# Nanobody mutations against the Mannheimia terminase small subunit

The target is the terminase small subunit from Mannheimia, possibly a single domain of it.

Target sequence: MPRIRTETLTEKQEAFCIAYLECGNILKAYQSVNTGSMKPHSMRARASEMMNDYRVFNELKQLIRARKAKGERLPKFRKGSLMAEWLESNNLKNDP

Starting nanobody, numbered sequentially along the chain: QVQLQESGGGLVQAGGSLRLTCALSERISRSNAMGWFRQPPGKEREFVASLFVNHGLTHYTDSVKGRFTISRDNAENTLYLQMNSLKTEDTAVYYCAAGSGFDIIDEEYYDYWGQGTQVTVSS

All structures here are computed, and every statement about binding is a prediction from scoring a modeled interface, not a measurement.

## Round 1: F102Y/D103E

Mutating these CDR3 neighbors leaves predicted affinity about level, so the starting design remains the incumbent. Tyr102 keeps the main-chain hydrogen bond to target Leu82, but its packing shifts from Asn52 and Leu82 toward the target's Ile26, Leu27 and Ala47. Glu103 forms a salt bridge with target Arg78, which Asp103 only grazes. The new contacts bring no net benefit.

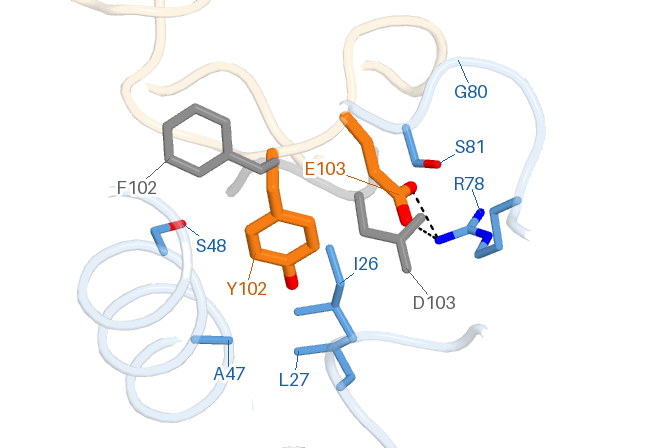
F102Y/D103E near target Ile26, Leu27, Ser48 and Arg78, with old side chains gray, new ones orange and target residues blue. In every panel, a dashed line is a polar contact in that particular model; some don't hold up in repeat predictions, and the text doesn't count them.

## Round 2: F52M/I104A

Predicted affinity falls sharply with this pair, and it is dropped. In the incumbent, Phe52 of CDR2 rests against target Ser81, Leu82 and Glu85, while Ile104 of CDR3 just brushes target Gly80. The mutant cannot be placed with confidence. Losing the ring is a plausible cause, but the two mutations cannot be separated.

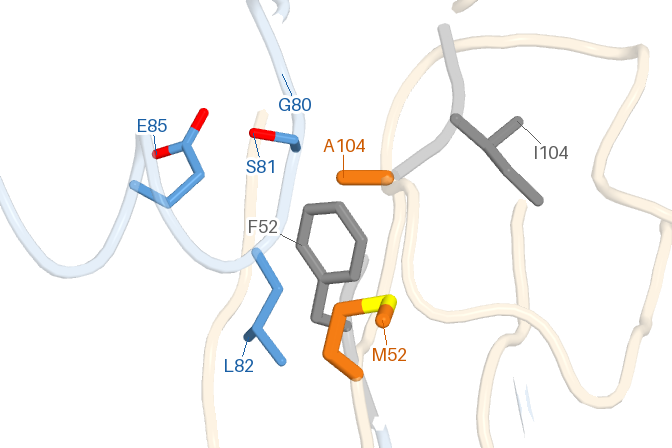
F52M/I104A beside target Gly80, Ser81, Leu82 and Glu85.

## Round 3: F52I

On its own, F52I is inferior by the score and is set aside. Again no reliable pose emerges. Isoleucine is hydrophobic but shorter and branched, so the target surface at Ser81, Leu82 and Glu85 probably favors the broad, flat face of phenylalanine.

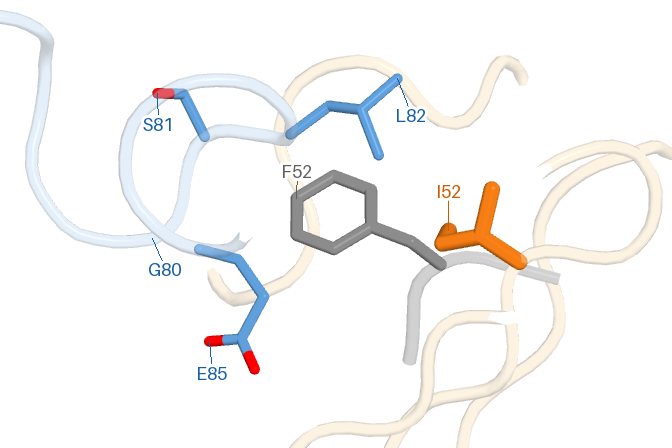
F52I with target Gly80, Ser81, Leu82 and Glu85.

## Round 4: S100R

The predicted effect of S100R is neutral, and the incumbent stays. This CDR3 residue hydrogen-bonds to target Ser48 through its backbone, which arginine does just as serine does. The long, charged side chain finds no steady partner.

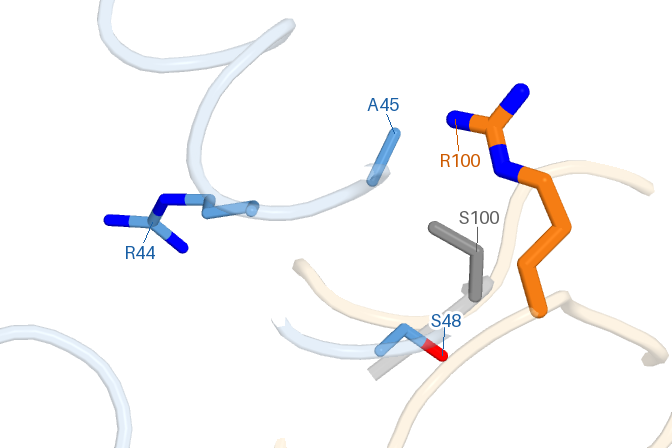
S100R near target Arg44, Ala45 and Ser48.

## Round 5: I105Q

Predicted affinity decreases with I105Q, which is not kept. Ile105 in CDR3 lies against Lys79 and Gly80 of a target loop, and with glutamine the pose becomes uncertain. A nonpolar side chain may be better at covering the glycine backbone and the aliphatic stem of the lysine.

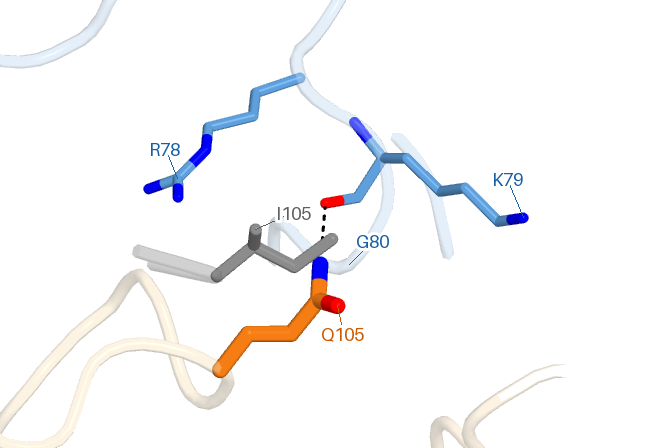
I105Q alongside target Arg78, Lys79 and Gly80.

## Round 6: D103T

With D103T, predicted affinity rises substantially, and this design becomes the incumbent. Where Asp103 only skims target Arg78 and Ser81, Thr103 packs against Arg78 and Gly80. CDR2 gains as well: its Asn54 now packs on target Tyr54 and makes a backbone hydrogen bond with it, and its His55 bonds to the main chain of target Asn52. A small, uncharged residue seems to let the whole nanobody seat better.

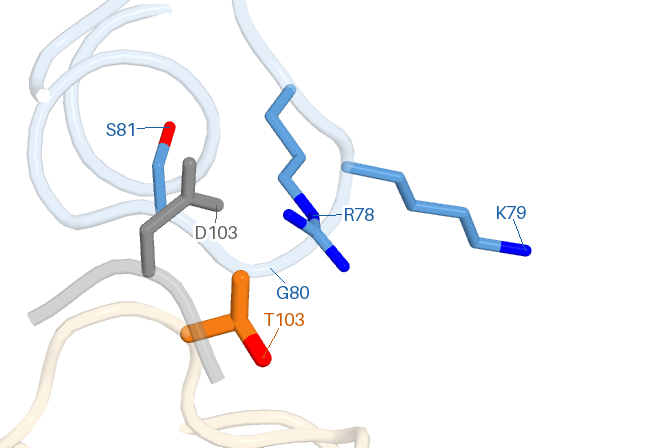
D103T by target Arg78, Lys79, Gly80 and Ser81, with the old binder superposed on the new pose.

## Round 7: S100N

S100N makes no appreciable difference to the score, so the D103T design stands. Asn100 preserves the backbone hydrogen bond to target Ser48, consistent with a position that works through its main chain. The binder's Gly101 also bonds to Ser48, and its Thr103 reaches target Ser81, without a net gain.

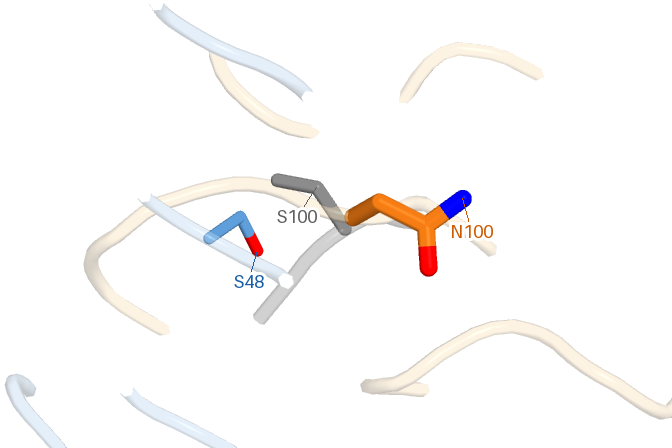
S100N next to target Ser48.

## Round 8: H55L/G101Y

The predicted effect of this pair is strongly negative, and the incumbent is retained. His55 of CDR2 combines its hydrogen bond to the target's Asn52 backbone with packing on target Tyr54, Phe57 and Leu82. Gly101 of CDR3 lightly touches target Ser48 and Asn52. The mutant has no dependable pose. Leucine cannot supply that side-chain bond and tyrosine may crowd the space at the glycine, so either could be responsible.

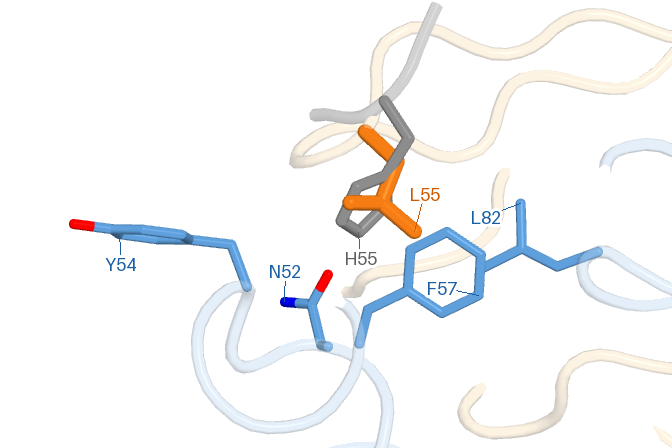
H55L among target Asn52, Tyr54, Phe57 and Leu82.

## Round 9: Y109D

Predicted affinity increases with Y109D, which joins D103T in the new incumbent. Tyr109 of CDR3 packs against and hydrogen-bonds to target Arg44 and Arg78. Asp109 exchanges this for a salt bridge to Arg44, suggesting that a carboxylate suits this basic patch better than a ring. Along the same loop, Ser100 gains packing on target Ala45, and Gly101 and Phe102 gain backbone hydrogen bonds to target Ser48.

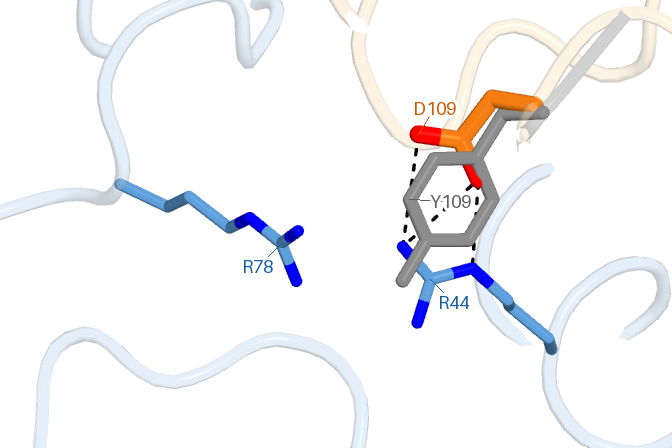
Y109D with target Arg44 and Arg78.

## Round 10: L57W

L57W is far inferior by the score and is discarded. Leu57 of CDR2 sits on the target helix at Glu85 and Trp86, and tryptophan extends that contact to Ser89. New polar contacts appear elsewhere, but the binder's Phe52 leaves target Glu85, Ser100 leaves target Ala45, and Gly101 loses its bond to target Ser48. The larger ring probably shifts the nanobody out of its better fit.

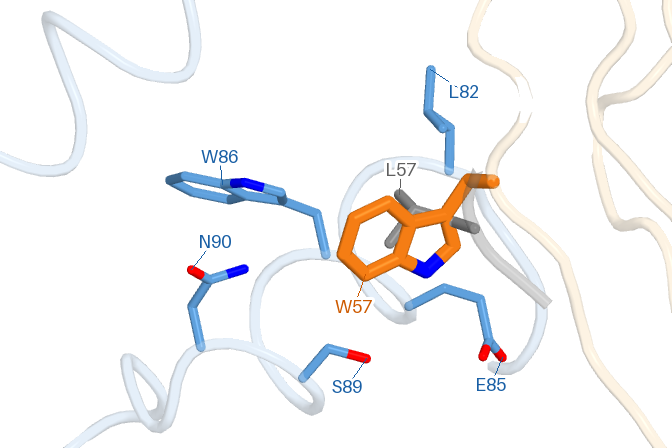
L57W against target Leu82, Glu85, Trp86, Ser89 and Asn90.

## Round 11: N54R/S100N

This pair is superior by the score, and both mutations enter the incumbent. Asn54 of CDR2 has no steady contact by this stage. Arg54 forms a salt bridge with target Glu49 and both packs against and hydrogen-bonds to target Asn52 and Tyr54. Asn100 keeps the backbone bond to target Ser48 but gives up the packing on Ala45.

Other contacts rearrange: the binder's Asn32 bonds to target Ser48, Asp109 pairs with target Arg78, and Glu108 loses its salt bridge to target Arg44. Since S100N alone is neutral in round 7, Arg54 is the likelier contributor, although it is never tested alone.

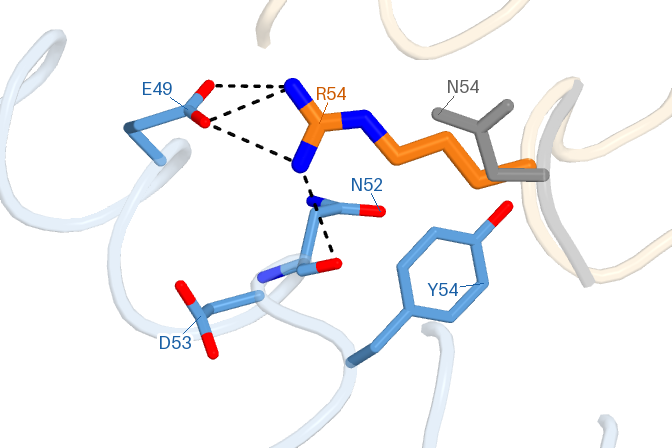
N54R near target Glu49, Asn52, Asp53 and Tyr54.

## Round 12: I104V

Predicted affinity falls with I104V, so Ile104 stays. Both residues make the same main-chain hydrogen bond to target Gly80. The losses lie elsewhere, between the binder's Leu57 and target Glu85, and between its Gly101 and target Ser48. The extra carbon of isoleucine may support the shape of CDR3, but the local contacts do not explain the result.

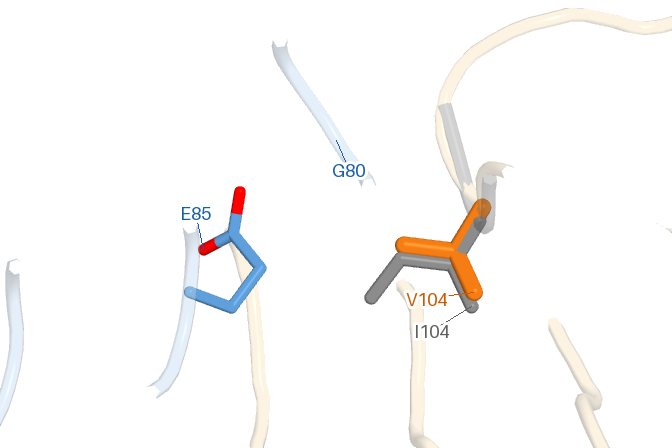
I104V with target Gly80 and Glu85.

## Round 13: R30S

The score is essentially unchanged by R30S, and the mutation is not adopted. Neither arginine nor serine at this CDR1 position makes a lasting contact with the target, which probably explains why the charge is dispensable.

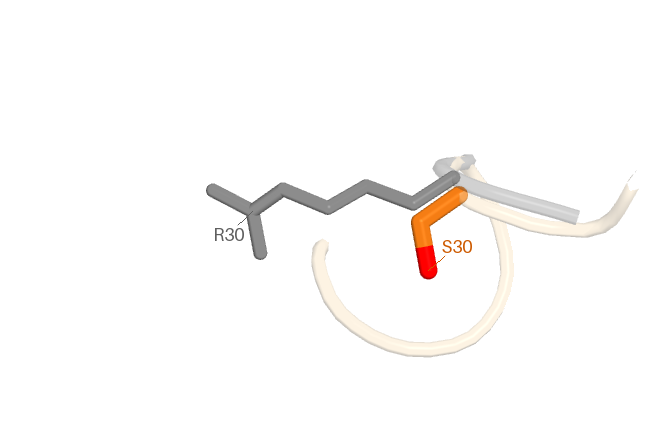
R30S, with no target residue close enough to draw.

## Round 14: M34E

M34E also has a neutral predicted effect, leaving the incumbent in place. This CDR1 residue stays clear of the target as either methionine or glutamate. Position 34 usually faces the nanobody core, however, so a charge could carry a folding cost that an interface score misses.

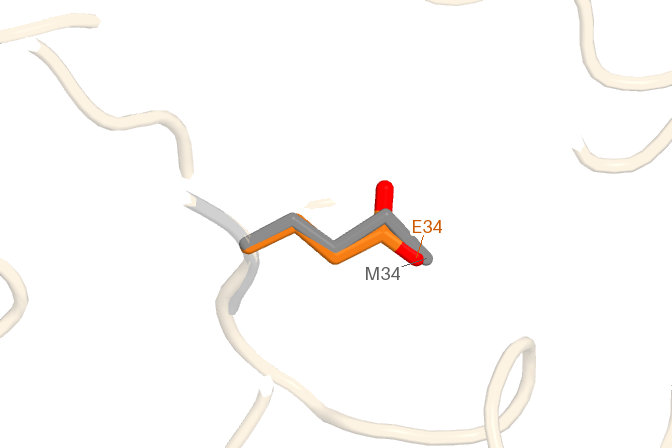
M34E, with no target residue within drawing range.

## Round 15: H55I

Predicted affinity decreases steeply with H55I, which is rejected. No trustworthy pose is found once the binder's His55 is replaced, this time with no second mutation to share the blame. As with leucine in round 8, the likely problem is that an aliphatic side chain offers neither a hydrogen bond to the target's Asn52 backbone nor a ring to lay against target Tyr54, Phe57 and Leu82.

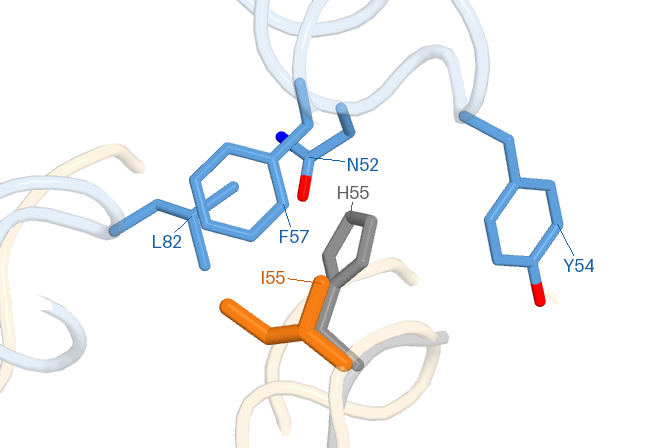
H55I by target Asn52, Tyr54, Phe57 and Leu82, with the variant superposed on the earlier design's pose.

## Round 16: E108M

With E108M, predicted affinity holds roughly steady, and the incumbent is kept. Glu108 of CDR3 forms a salt bridge with target Arg78, whereas methionine makes no stable contact. The binder's Asp106 and Asp109 engage the same arginine, which may make this bridge redundant.

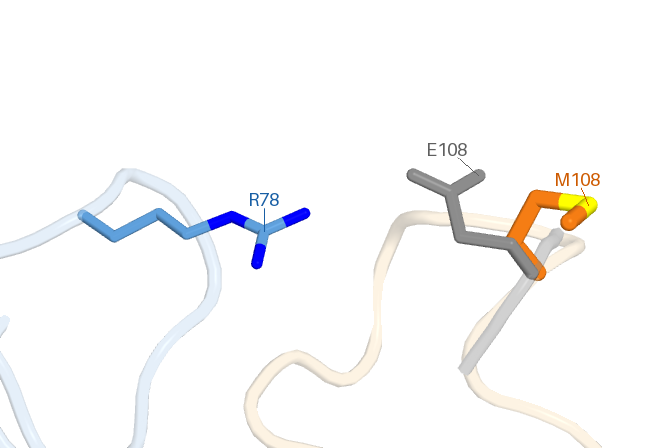
E108M near target Arg78.

## Round 17: N32L/F52V

Together these mutations are markedly inferior by the score, and neither is carried forward. Asn32 of CDR1 hydrogen-bonds to target Ser48 and packs on target Asn52, while the binder's Phe52 covers target Ser81, Leu82 and Glu85. The mutant's placement is uncertain. The outcome matches the other replacements of Phe52, but the share due to N32L is unknown.

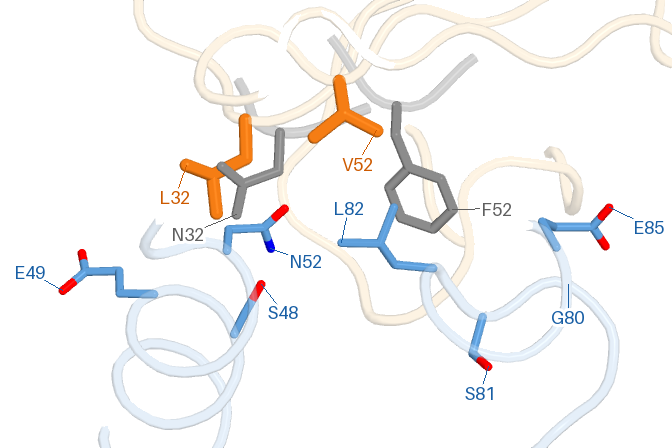
N32L/F52V with target Ser48, Asn52, Ser81, Leu82 and Glu85.

## Round 18: T58L

T58L scores on a par with the incumbent and is not taken up. Threonine and leucine at this CDR2 position both make only glancing contact with target Glu85. The neighboring Leu57 picks up packing on target Phe57, to no evident advantage.

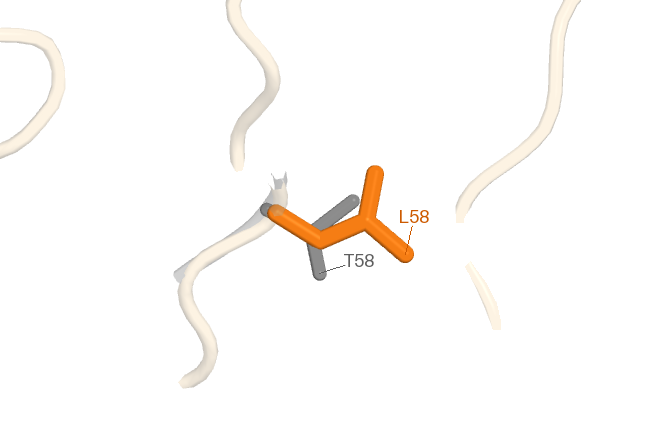
T58L, with no target residue near enough to be shown.

## Round 19: T103D

Restoring the original aspartate has a large negative predicted effect, so Thr103 stays. Asp103 gains a salt bridge to target Arg78 but loses the packing on Gly80. The binder's His59 now contacts target Lys79 and Gly80, its Asn32 loses target Ser48 and Asn52, and its Phe52 leaves target Glu85. The interface appears to shift, and this mirror of round 6 suggests that close fit matters more here than charge pairing.

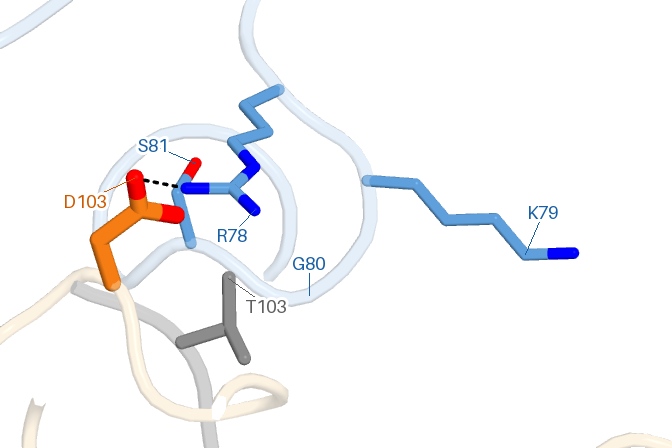
T103D beside target Arg78, Lys79, Gly80 and Ser81.

## The final design

The best design is the incumbent from round 11, carrying N54R/S100N/D103T/Y109D. Its predicted affinity is far above that of the starting nanobody, and its interface is modeled with confidence.

Final sequence: QVQLQESGGGLVQAGGSLRLTCALSERISRSNAMGWFRQPPGKEREFVASLFVRHGLTHYTDSVKGRFTISRDNAENTLYLQMNSLKTEDTAVYYCAAGNGFTIIDEEDYDYWGQGTQVTVSS

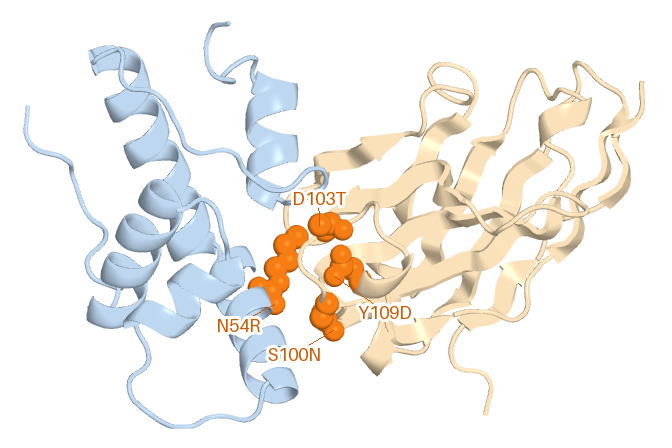
The whole final complex, with the target pale blue, the binder pale orange and the side chains that differ from the start as orange spheres.

## What this target wants from a binder

In CDR2, the predictions favor phenylalanine at 52 against target Ser81, Leu82 and Glu85, and histidine at 55, where it can both pack and hydrogen-bond. Leucine at 57 suits the helix at target Glu85 and Trp86, and arginine at 54 probably helps by reaching target Glu49. The binder's His59 bonds to Glu85, though it is never varied.

In CDR3, they favor small, uncharged threonine at 103 and isoleucines at 104 and 105, along the target loop from Arg78 to Gly80. An aspartate at 109 suits the target's arginines, pairing with Arg78 in the final model. The binder's Phe102 packs among target Ile26, Leu27, Arg44, Ala47 and Ser48, while positions 100 and 101 hold Ser48 through their backbone. Binder positions 30, 34, 58, 100 and 108 tolerate the substitutions tried.

The predictions disfavor aliphatic replacements for the rings at 52 and 55, tryptophan at 57, valine at 104 and glutamine at 105. They also disfavor aspartate at 103, even when it forms a salt bridge: on this target, an added contact seems to help only if the rest of the interface stays well seated.